Scientist: The target is a phage integrase family protein from Burkholderia, possibly just one domain of it. The binder is an antibody Fv, facing a mostly helical site where alanine-rich surface lies beside arginines.

The target reads: MEASLVEAPRLEHTLEGWFDARLVERLAAAGVATFAQLLALMRARRQRWYNAVPRLGKIGAQRLTDFIAQHPDTLGYL

The starting design reads: VH: EVQLQQSGPELVQPGASVKISCKTSGYTFDDYPMHWVKQSHGKSLEWIGGIDVSDGETSYKQSFKDKATLTVDKSSSTAYMELNSLTSEDSAVYYCATDNFAYWGQGTLVTVSA VL: DILLTQSPAILSVSPGERVSFSCRASQSVLKFFHWFQQRINGSPRLLIEYATTLLSGIPSRFSGSGSGTDFTLTINSVESEDIADYYCQQIFQEPLTFGSGTKLEIK

Structure prediction before any mutation:
């Protein structure tokens, strides 16, 4: 199987390549470059975390939340 | 042009309540949460709480949870803050602010006299 | 709560001098950090958002730097219109908090 060639997302990974480049740039402008930092923001701000990020709407935020929820073994639970 | 126009100054007795309005224009009211900030004379700024305009969901600094009530009226694009059971400690200027604090109202002076 | 410590409380400088305002957070706020100017009898005015981004309409003599816990606002050549109180703010974690302010005076 090719599972060894497809890496699951990890906390230390940068967000580039996982999400749309414009979204990644908006997060990086606020200092969110890795999954660990993204999770830290989500936990600190809770349900409305995306309101703190420039031009990030509910739909884009849901995509990020859904992606994290698909990888609890490597990213943990929100 | 984005504008946040607050209601005028209030002079009230201890124990009373006041309701401050913040009428918005120049942007889509639902796009950003509304925040409220207290500034006592000669003191720093203190975040009171915020309200998500889209669904009315609120969050408050713990010290204001029993003091302030935040609401919105989407039909008039107006946010409100009600302060109850006023004491002299509530005398301050109160601001509304939105778009992650990029836009502020002009402030509403509340004076609680003995 | 995240405590923001601004220093010094008062900066007194001559026109044309470079001045820096310091703000330290009690824990990392990444770049979820803002700088405000408040002139006498005025509302707070956002100068720098997300630690380093200059707002449209703010003079280019203002700049911001830092990430995490240590943040600096710099005016590279102070003008008389810059007389004001300056506040830092974090928006990383609720409750949102402000520093106690630094007053800029012109000698």
């Amino acid at each position: 199987m090719e599972a060894s060639l497809v890496e699951a997302p990890r906390l230390e990974h940068t967000l580039e390549g996982w999400f749309d480049a414009r979204l990644v740039e908006r997060l990086a402008a606020a200092g969110v470059a890795t999954f660990a930092q993204l999770l830290a923001l989500m936990r600190a701000r809770r349900q409305r975390w995306y309101n703190a990020v420039p031009r990030l709407g509910k739909i884009g935020a849901q995509r990020l939340t859904d992606f994290i929820a698909q990888h609890p073994d490597t990213l943990g639970y929100l | 042009e984005v504008q946040l126009q607050q209601s005028g100054p209030e002079l009230v007795q201890p124990g009373a309540s006041v309701k401050i309005s913040c009428k918005t224009s120049g942007y889509t009211f639902d796009d950003y949460p509304m925040h409220w900030v207290k500034q006592s004379h000669g003191k720093s700024l203190e975040w009171i709480g915020g309200i998500d305009v889209s669904d009315g969901e609120t969050s408050y600094k713990q010290s204001f949870k029993d003091k302030a009530t935040l609401t919105v009226d989407k039909s008039s694009s107006t946010a409100y803050m009600e302060l109850n059971s006023l004491t002299s400690e509530d005398s301050a200027v109160y601001y509304c602010a939105t778009d992650n604090f990029a836009y502020w109202g002009q402030g509403t002076l509340v004076t609680v006299s003995a | 709560d995240i405590l923001l410590t601004q220093s010094p409380a008062i900066l007194s400088v001559s026109p044309g001098e470079r001045v820096s305002f310091s703000c330290r957070a009690s824990q990392s706020v990444l770049k979820f950090f803002h700088w405000f100017q408040q002139r006498i009898n005025g509302s707070p005015r956002l100068l720098i958002e997300y630690a380093t981004t200059l707002l449209s309409g703010i003079p280019s003599r203002f700049s911001g730097s830092g990430s995490g816990t240590d943040f600096t606002l710099t005016i590279n050549s102070v003008e008389s219109e810059d007389i004001a109180d300056y506040y830092c703010q974090q928006i990383f974690q609720e409750p949102l908090t402000f520093g106690s302010g630094t007053k800029l005076e012109i000698k």

Colleague: Every structure here is computed, and every verdict on binding is drawn from those modelled interfaces, with nothing measured. Numbering runs sequentially along each chain, with no antibody scheme applied.

Scientist: Light Leu30, in CDR-L1, rests against target Gln37. Does L30G make this a better binder?

Colleague: No, it's predicted to be worse, and the mutant has no reliable pose. Glycine removes the side chain and loosens the backbone, and either could unsettle the loop.

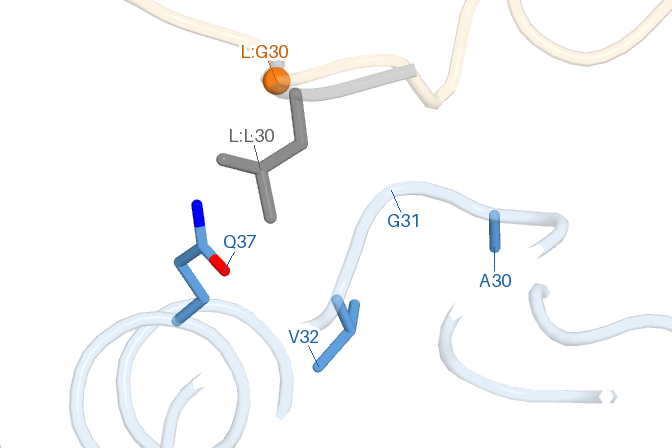
Light L30G near target Ala30, Gly31, Val32 and Gln37, with the old side chain gray, the new orange and the target's residues blue. Only one of the repeated predictions is pictured each time, with dashes for its possible hydrogen bonds; the text goes by what most predictions agree on, which may be fewer bonds.

Scientist: Light Phe92, in CDR-L3, lies against target Ala40, Leu41 and Ala44. Would you expect F92W to help it engage?

Colleague: No, it should hinder engagement badly. The mutant can't be placed with confidence. Tryptophan's double ring may be too large for that stretch of helix.

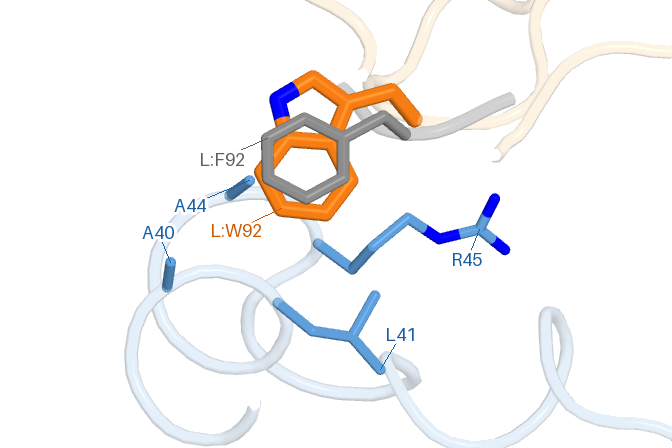
Light F92W with target Ala40, Leu41, Ala44 and Arg45.

Scientist: Heavy Asp52, in CDR-H2, touches target Arg48, and light Leu30 still meets target Gln37. How is binding affected by heavy D52W + light L30S?

Colleague: Very negatively, in the prediction, and no dependable pose emerges. Tryptophan could crowd the arginine, while serine gives up leucine's hydrophobic surface, but the blame can't be divided.

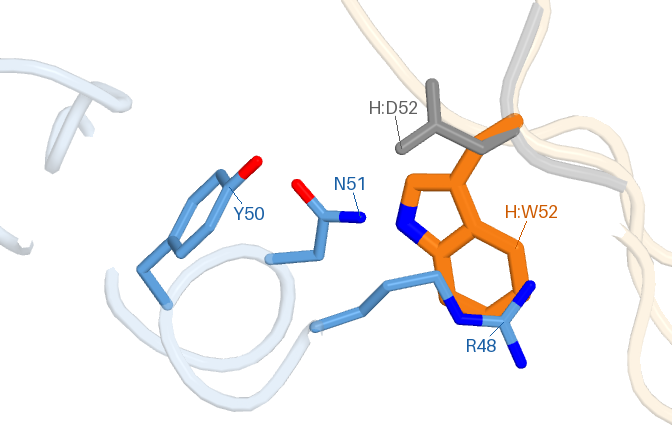
Heavy D52W, laid onto the earlier design's pose, with target Arg48, Tyr50 and Asn51.

Scientist: Light Ile91, in CDR-L3, touches target Ala52 and hydrogen-bonds through its backbone to target Arg45. Which way does affinity move with heavy D52N + light I91F, again replacing the aspartate beside target Arg48?

Colleague: Upward, as modelled, so this becomes the running best. Light Phe91 keeps both of isoleucine's interactions. Heavy Asn52 stays against Arg48 and adds a hydrogen bond to target Asn51. Heavy Glu57 gains a salt bridge to Arg48, while heavy Asn100 loses its bond to Asn51's backbone. The rearranged polar contacts or the larger ring could be helping; neither substitution is isolated.

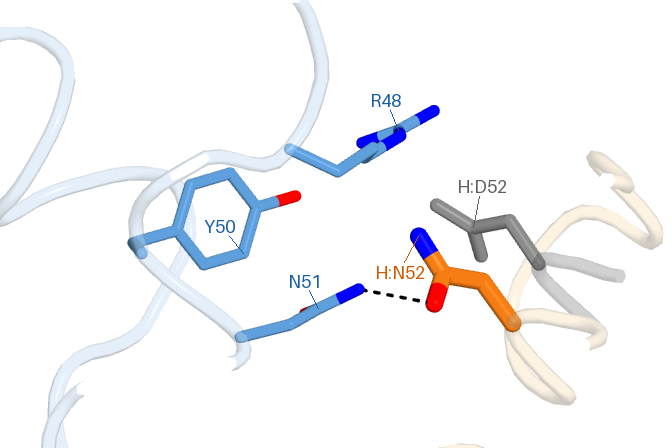
Heavy D52N with target Arg48, Tyr50 and Asn51.

Scientist: Light Tyr50, in CDR-L2, covers target Ala29, Ala30 and Pro54 and hydrogen-bonds to the backbone of target Ala52. If Y50F were built, would it beat the running best?

Colleague: Probably not; it's predicted to fall far short. The ring still meets Ala30 and Pro54, but the hydrogen bond and the Ala29 contact vanish. Only the hydroxyl is removed, so that group likely anchors the ring.

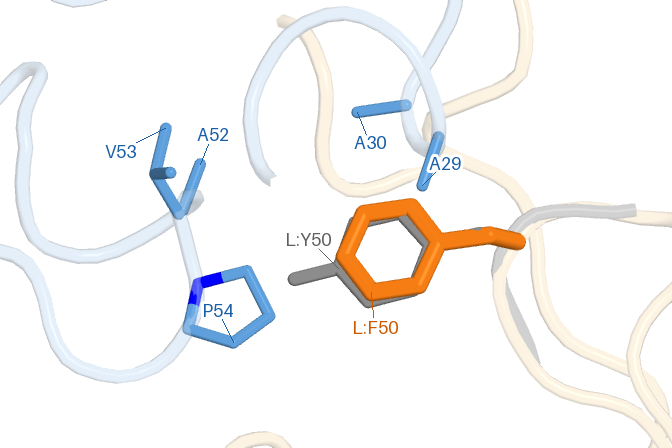
Light Y50F with target Ala29, Ala30, Ala52, Val53 and Pro54.

Scientist: Back to light Leu30, against target Gln37. Hypothetically, would L30H make binding worse or better?

Colleague: Much worse, by the prediction, with no trustworthy pose. A flat, polar ring is probably a poor substitute for leucine's branched hydrocarbon here.

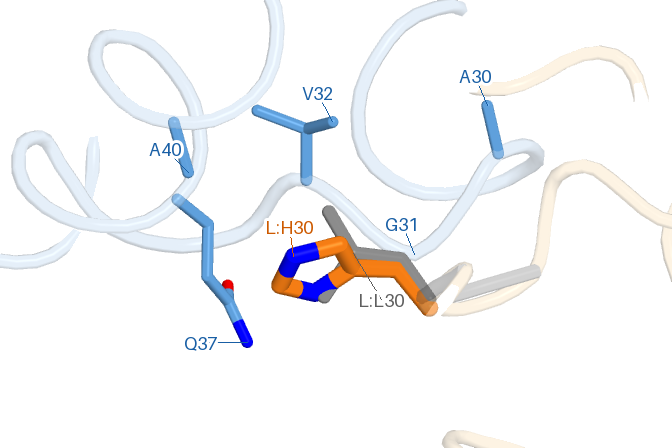
Light L30H, laid onto the earlier design's pose, with target Ala30, Gly31, Val32, Gln37 and Ala40.

Scientist: Heavy Asp55, in CDR-H2, forms a salt bridge with target Arg48. Does D55N make a better binder?

Colleague: No, the prediction is a far worse one, whose placement is uncertain. Asparagine keeps nearly the same shape but drops the charge, which suggests that the charge is what counts.

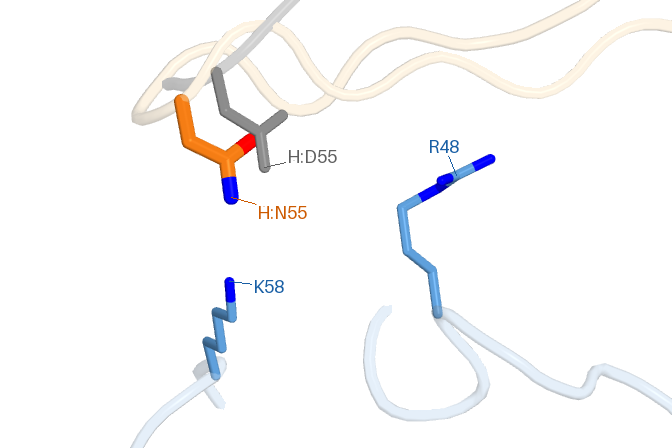
Heavy D55N with target Arg48 and Lys58.

Scientist: Heavy Glu57, in the same loop, lies along target Arg48 and makes its own salt bridge there. Would you expect E57S to help?

Colleague: No, it should hinder engagement. Serine manages a hydrogen bond to Arg48, but a short, neutral side chain probably can't replace the packing and charge attraction.

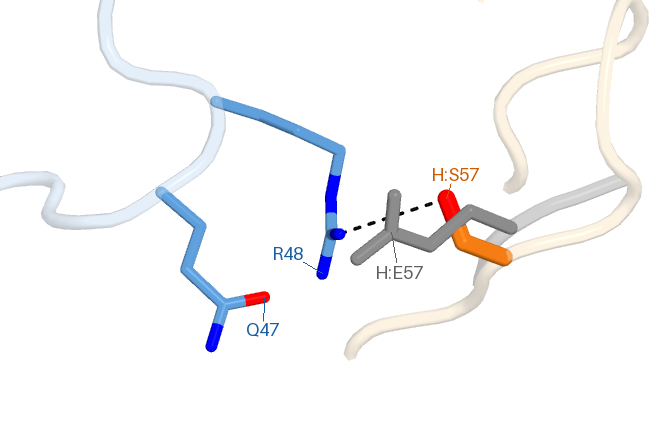
Heavy E57S with target Gln47 and Arg48.

Scientist: Heavy Ser54, also in CDR-H2, has no consistent contact with the target. How is binding affected by S54D?

Colleague: Positively, in the prediction, and this is the new running best, carrying heavy D52N + light I91F as well. The immediate contacts don't explain it: the aspartate finds no steady partner, and light Glu94 loses a salt bridge to target Arg45. Extra negative charge may suit the basic surface around target Arg48 and Lys58.

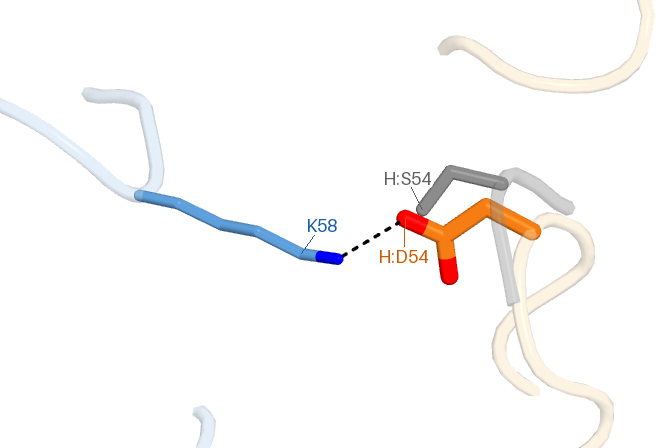
Heavy S54D with target Lys58.

Scientist: Light Phe32, in CDR-L1, spreads across target Ala30, Val32, Leu41, Ala52 and Val53. Which way does affinity move with F32V?

Colleague: Predicted affinity moves upward, and the running best takes on this substitution too. The valine touches only target Ala30, but light Tyr50 picks up packing against target Ala29 and Ala52. Removing the bulky ring may let the tyrosine settle closer, so a residue with many contacts can still be worth changing.

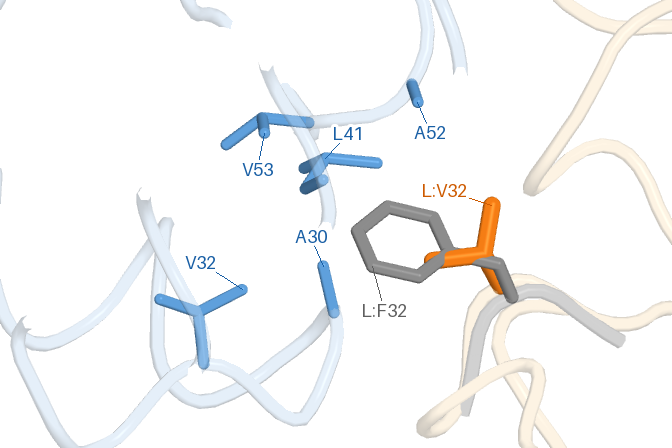
Light F32V with target Ala30, Val32, Leu41, Ala52 and Val53.

Scientist: Heavy Pro33, in CDR-H1, rests on target Asn51, which heavy Asn100 in CDR-H3 only grazes. If heavy P33I + N100D were built, would it beat the running best?

Colleague: Probably not; they're predicted to be about even, so neither substitution is kept. The isoleucine just brushes target Arg48 and Asn51, and the new aspartate has no lasting contact. Heavy Asp31 gains a salt bridge to Arg48, while heavy Asp54 loses the one it shows in the running best's model. That exchange may roughly cancel out.

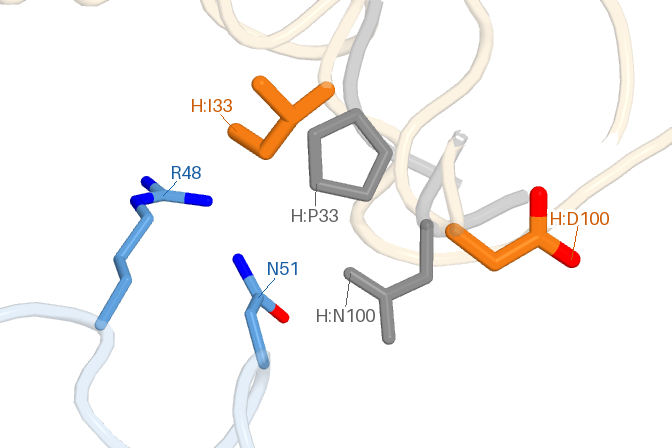
Heavy P33I + N100D with target Arg48 and Asn51.

Scientist: Light Leu30 now touches target Gly31 as well as Gln37. Hypothetically, would L30I be worse or better?

Colleague: Worse, as computed. Isoleucine meets target Ala30 and Gly31 but loses Gln37. Since glycine and histidine also fall short, the position seems to need leucine's particular shape and reach as well as its hydrophobicity.

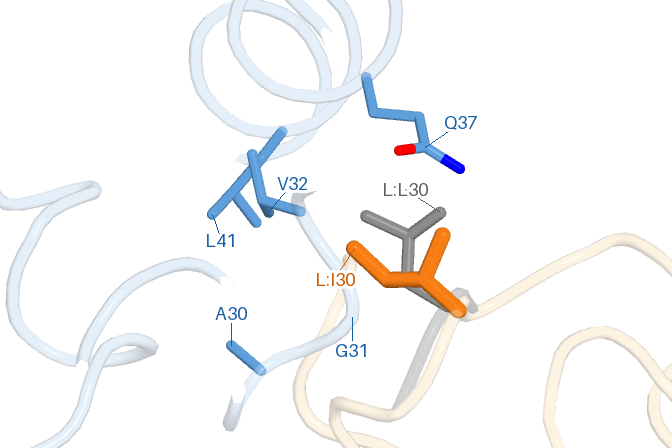
Light L30I with target Ala30, Gly31, Val32, Gln37 and Leu41.

Scientist: Light Lys31 lies against target Ala30 and Gly31, with a backbone-to-backbone hydrogen bond to Ala30. Its CDR-L1 neighbor, light Phe33, has no regular target contact. Does light K31A + F33L make a better binder?

Colleague: No, a worse one is predicted. The alanine keeps the backbone bond and the Ala30 contact but loses Gly31, and the leucine stays out of the interface. Lost lysine packing or altered support beneath the loop could be responsible; this pair can't distinguish them.

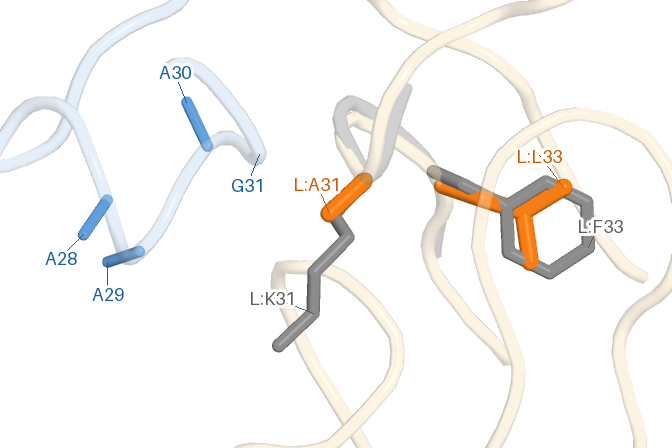
Light K31A + F33L with target Ala28, Ala29, Ala30 and Gly31.

Scientist: Light Phe91 touches target Ala52, with its backbone bonded to target Arg45. Would you expect F91P to help?

Colleague: No, it should weaken engagement. The backbone bond survives, but the Ala52 contact goes, and light Phe92 loses target Ala40. Proline probably fills too little space and may bend the loop.

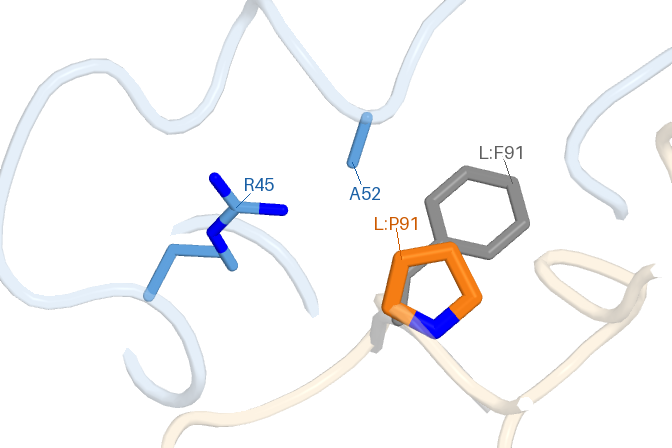
Light F91P with target Arg45 and Ala52.

Scientist: Light Val32 touches target Ala30, and light Phe92 covers target Ala40, Leu41 and Ala44. How is binding affected by light V32I + F92Y?

Colleague: It isn't, really, in the prediction, and the running best stands. The isoleucine extends to target Leu41 and Ala52. The tyrosine keeps Leu41 and Ala44, trading packing on Ala40 for a hydrogen bond to its backbone. Both may be tolerated, or their effects may offset each other.

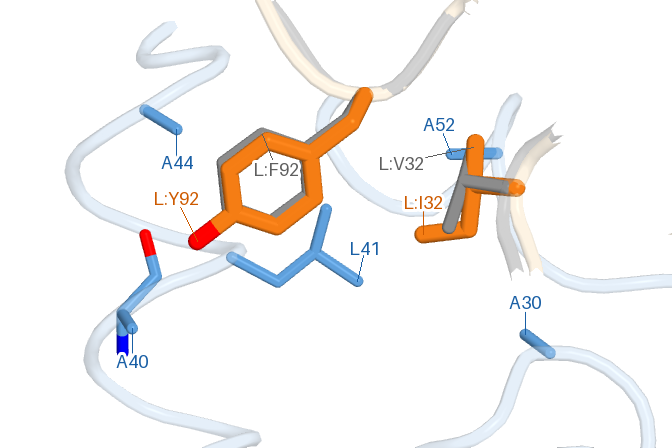
Light V32I + F92Y with target Ala30, Ala40, Leu41, Ala44 and Ala52.

Scientist: So which design comes out best overall?

Colleague: The one with heavy D52N + S54D and light F32V + I91F. It's predicted to bind far better than the start, with a confidently modelled interface.

Its sequence reads: VH: EVQLQQSGPELVQPGASVKISCKTSGYTFDDYPMHWVKQSHGKSLEWIGGINVDDGETSYKQSFKDKATLTVDKSSSTAYMELNSLTSEDSAVYYCATDNFAYWGQGTLVTVSA VL: DILLTQSPAILSVSPGERVSFSCRASQSVLKVFHWFQQRINGSPRLLIEYATTLLSGIPSRFSGSGSGTDFTLTINSVESEDIADYYCQQFFQEPLTFGSGTKLEIK

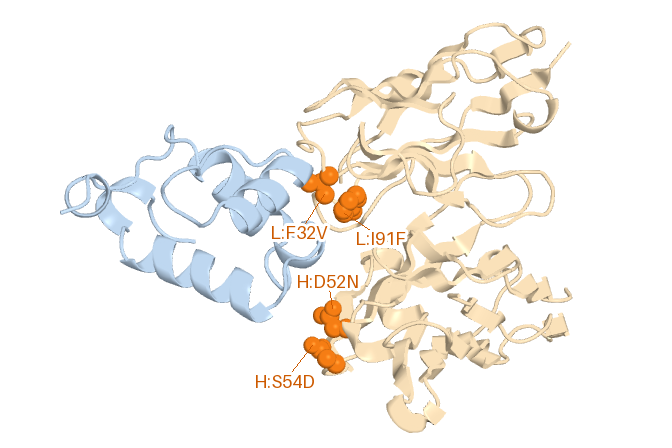
The whole final complex, with the target pale blue, the binder pale orange and side chains that differ from the start as orange spheres.

Scientist: What does this target want from a binder?

Colleague: The predictions favor light-chain packing on the alanine-rich surface and heavy-chain acids near target Arg48. In the light chain, that means Tyr50 with its hydroxyl bonded to target Ala52's backbone, leucine at 30, and a modest aliphatic side chain at 32. Light 92 suits a single aromatic ring over target Ala40, Leu41 and Ala44. Light Lys31 and Phe91 add packing and backbone bonds to target Ala30 and Arg45, respectively.

In the heavy chain, they favor Asp54 and Asp55, both bridging to Arg48 in the final model, along with Glu57, though its own bridge doesn't persist there. Heavy Asn52 is favored as part of a pair with light Phe91. They argue against neutralizing heavy 55 or 57, replacing light Leu30, removing light Tyr50's hydroxyl, and putting proline at light 91 or tryptophan at light 92.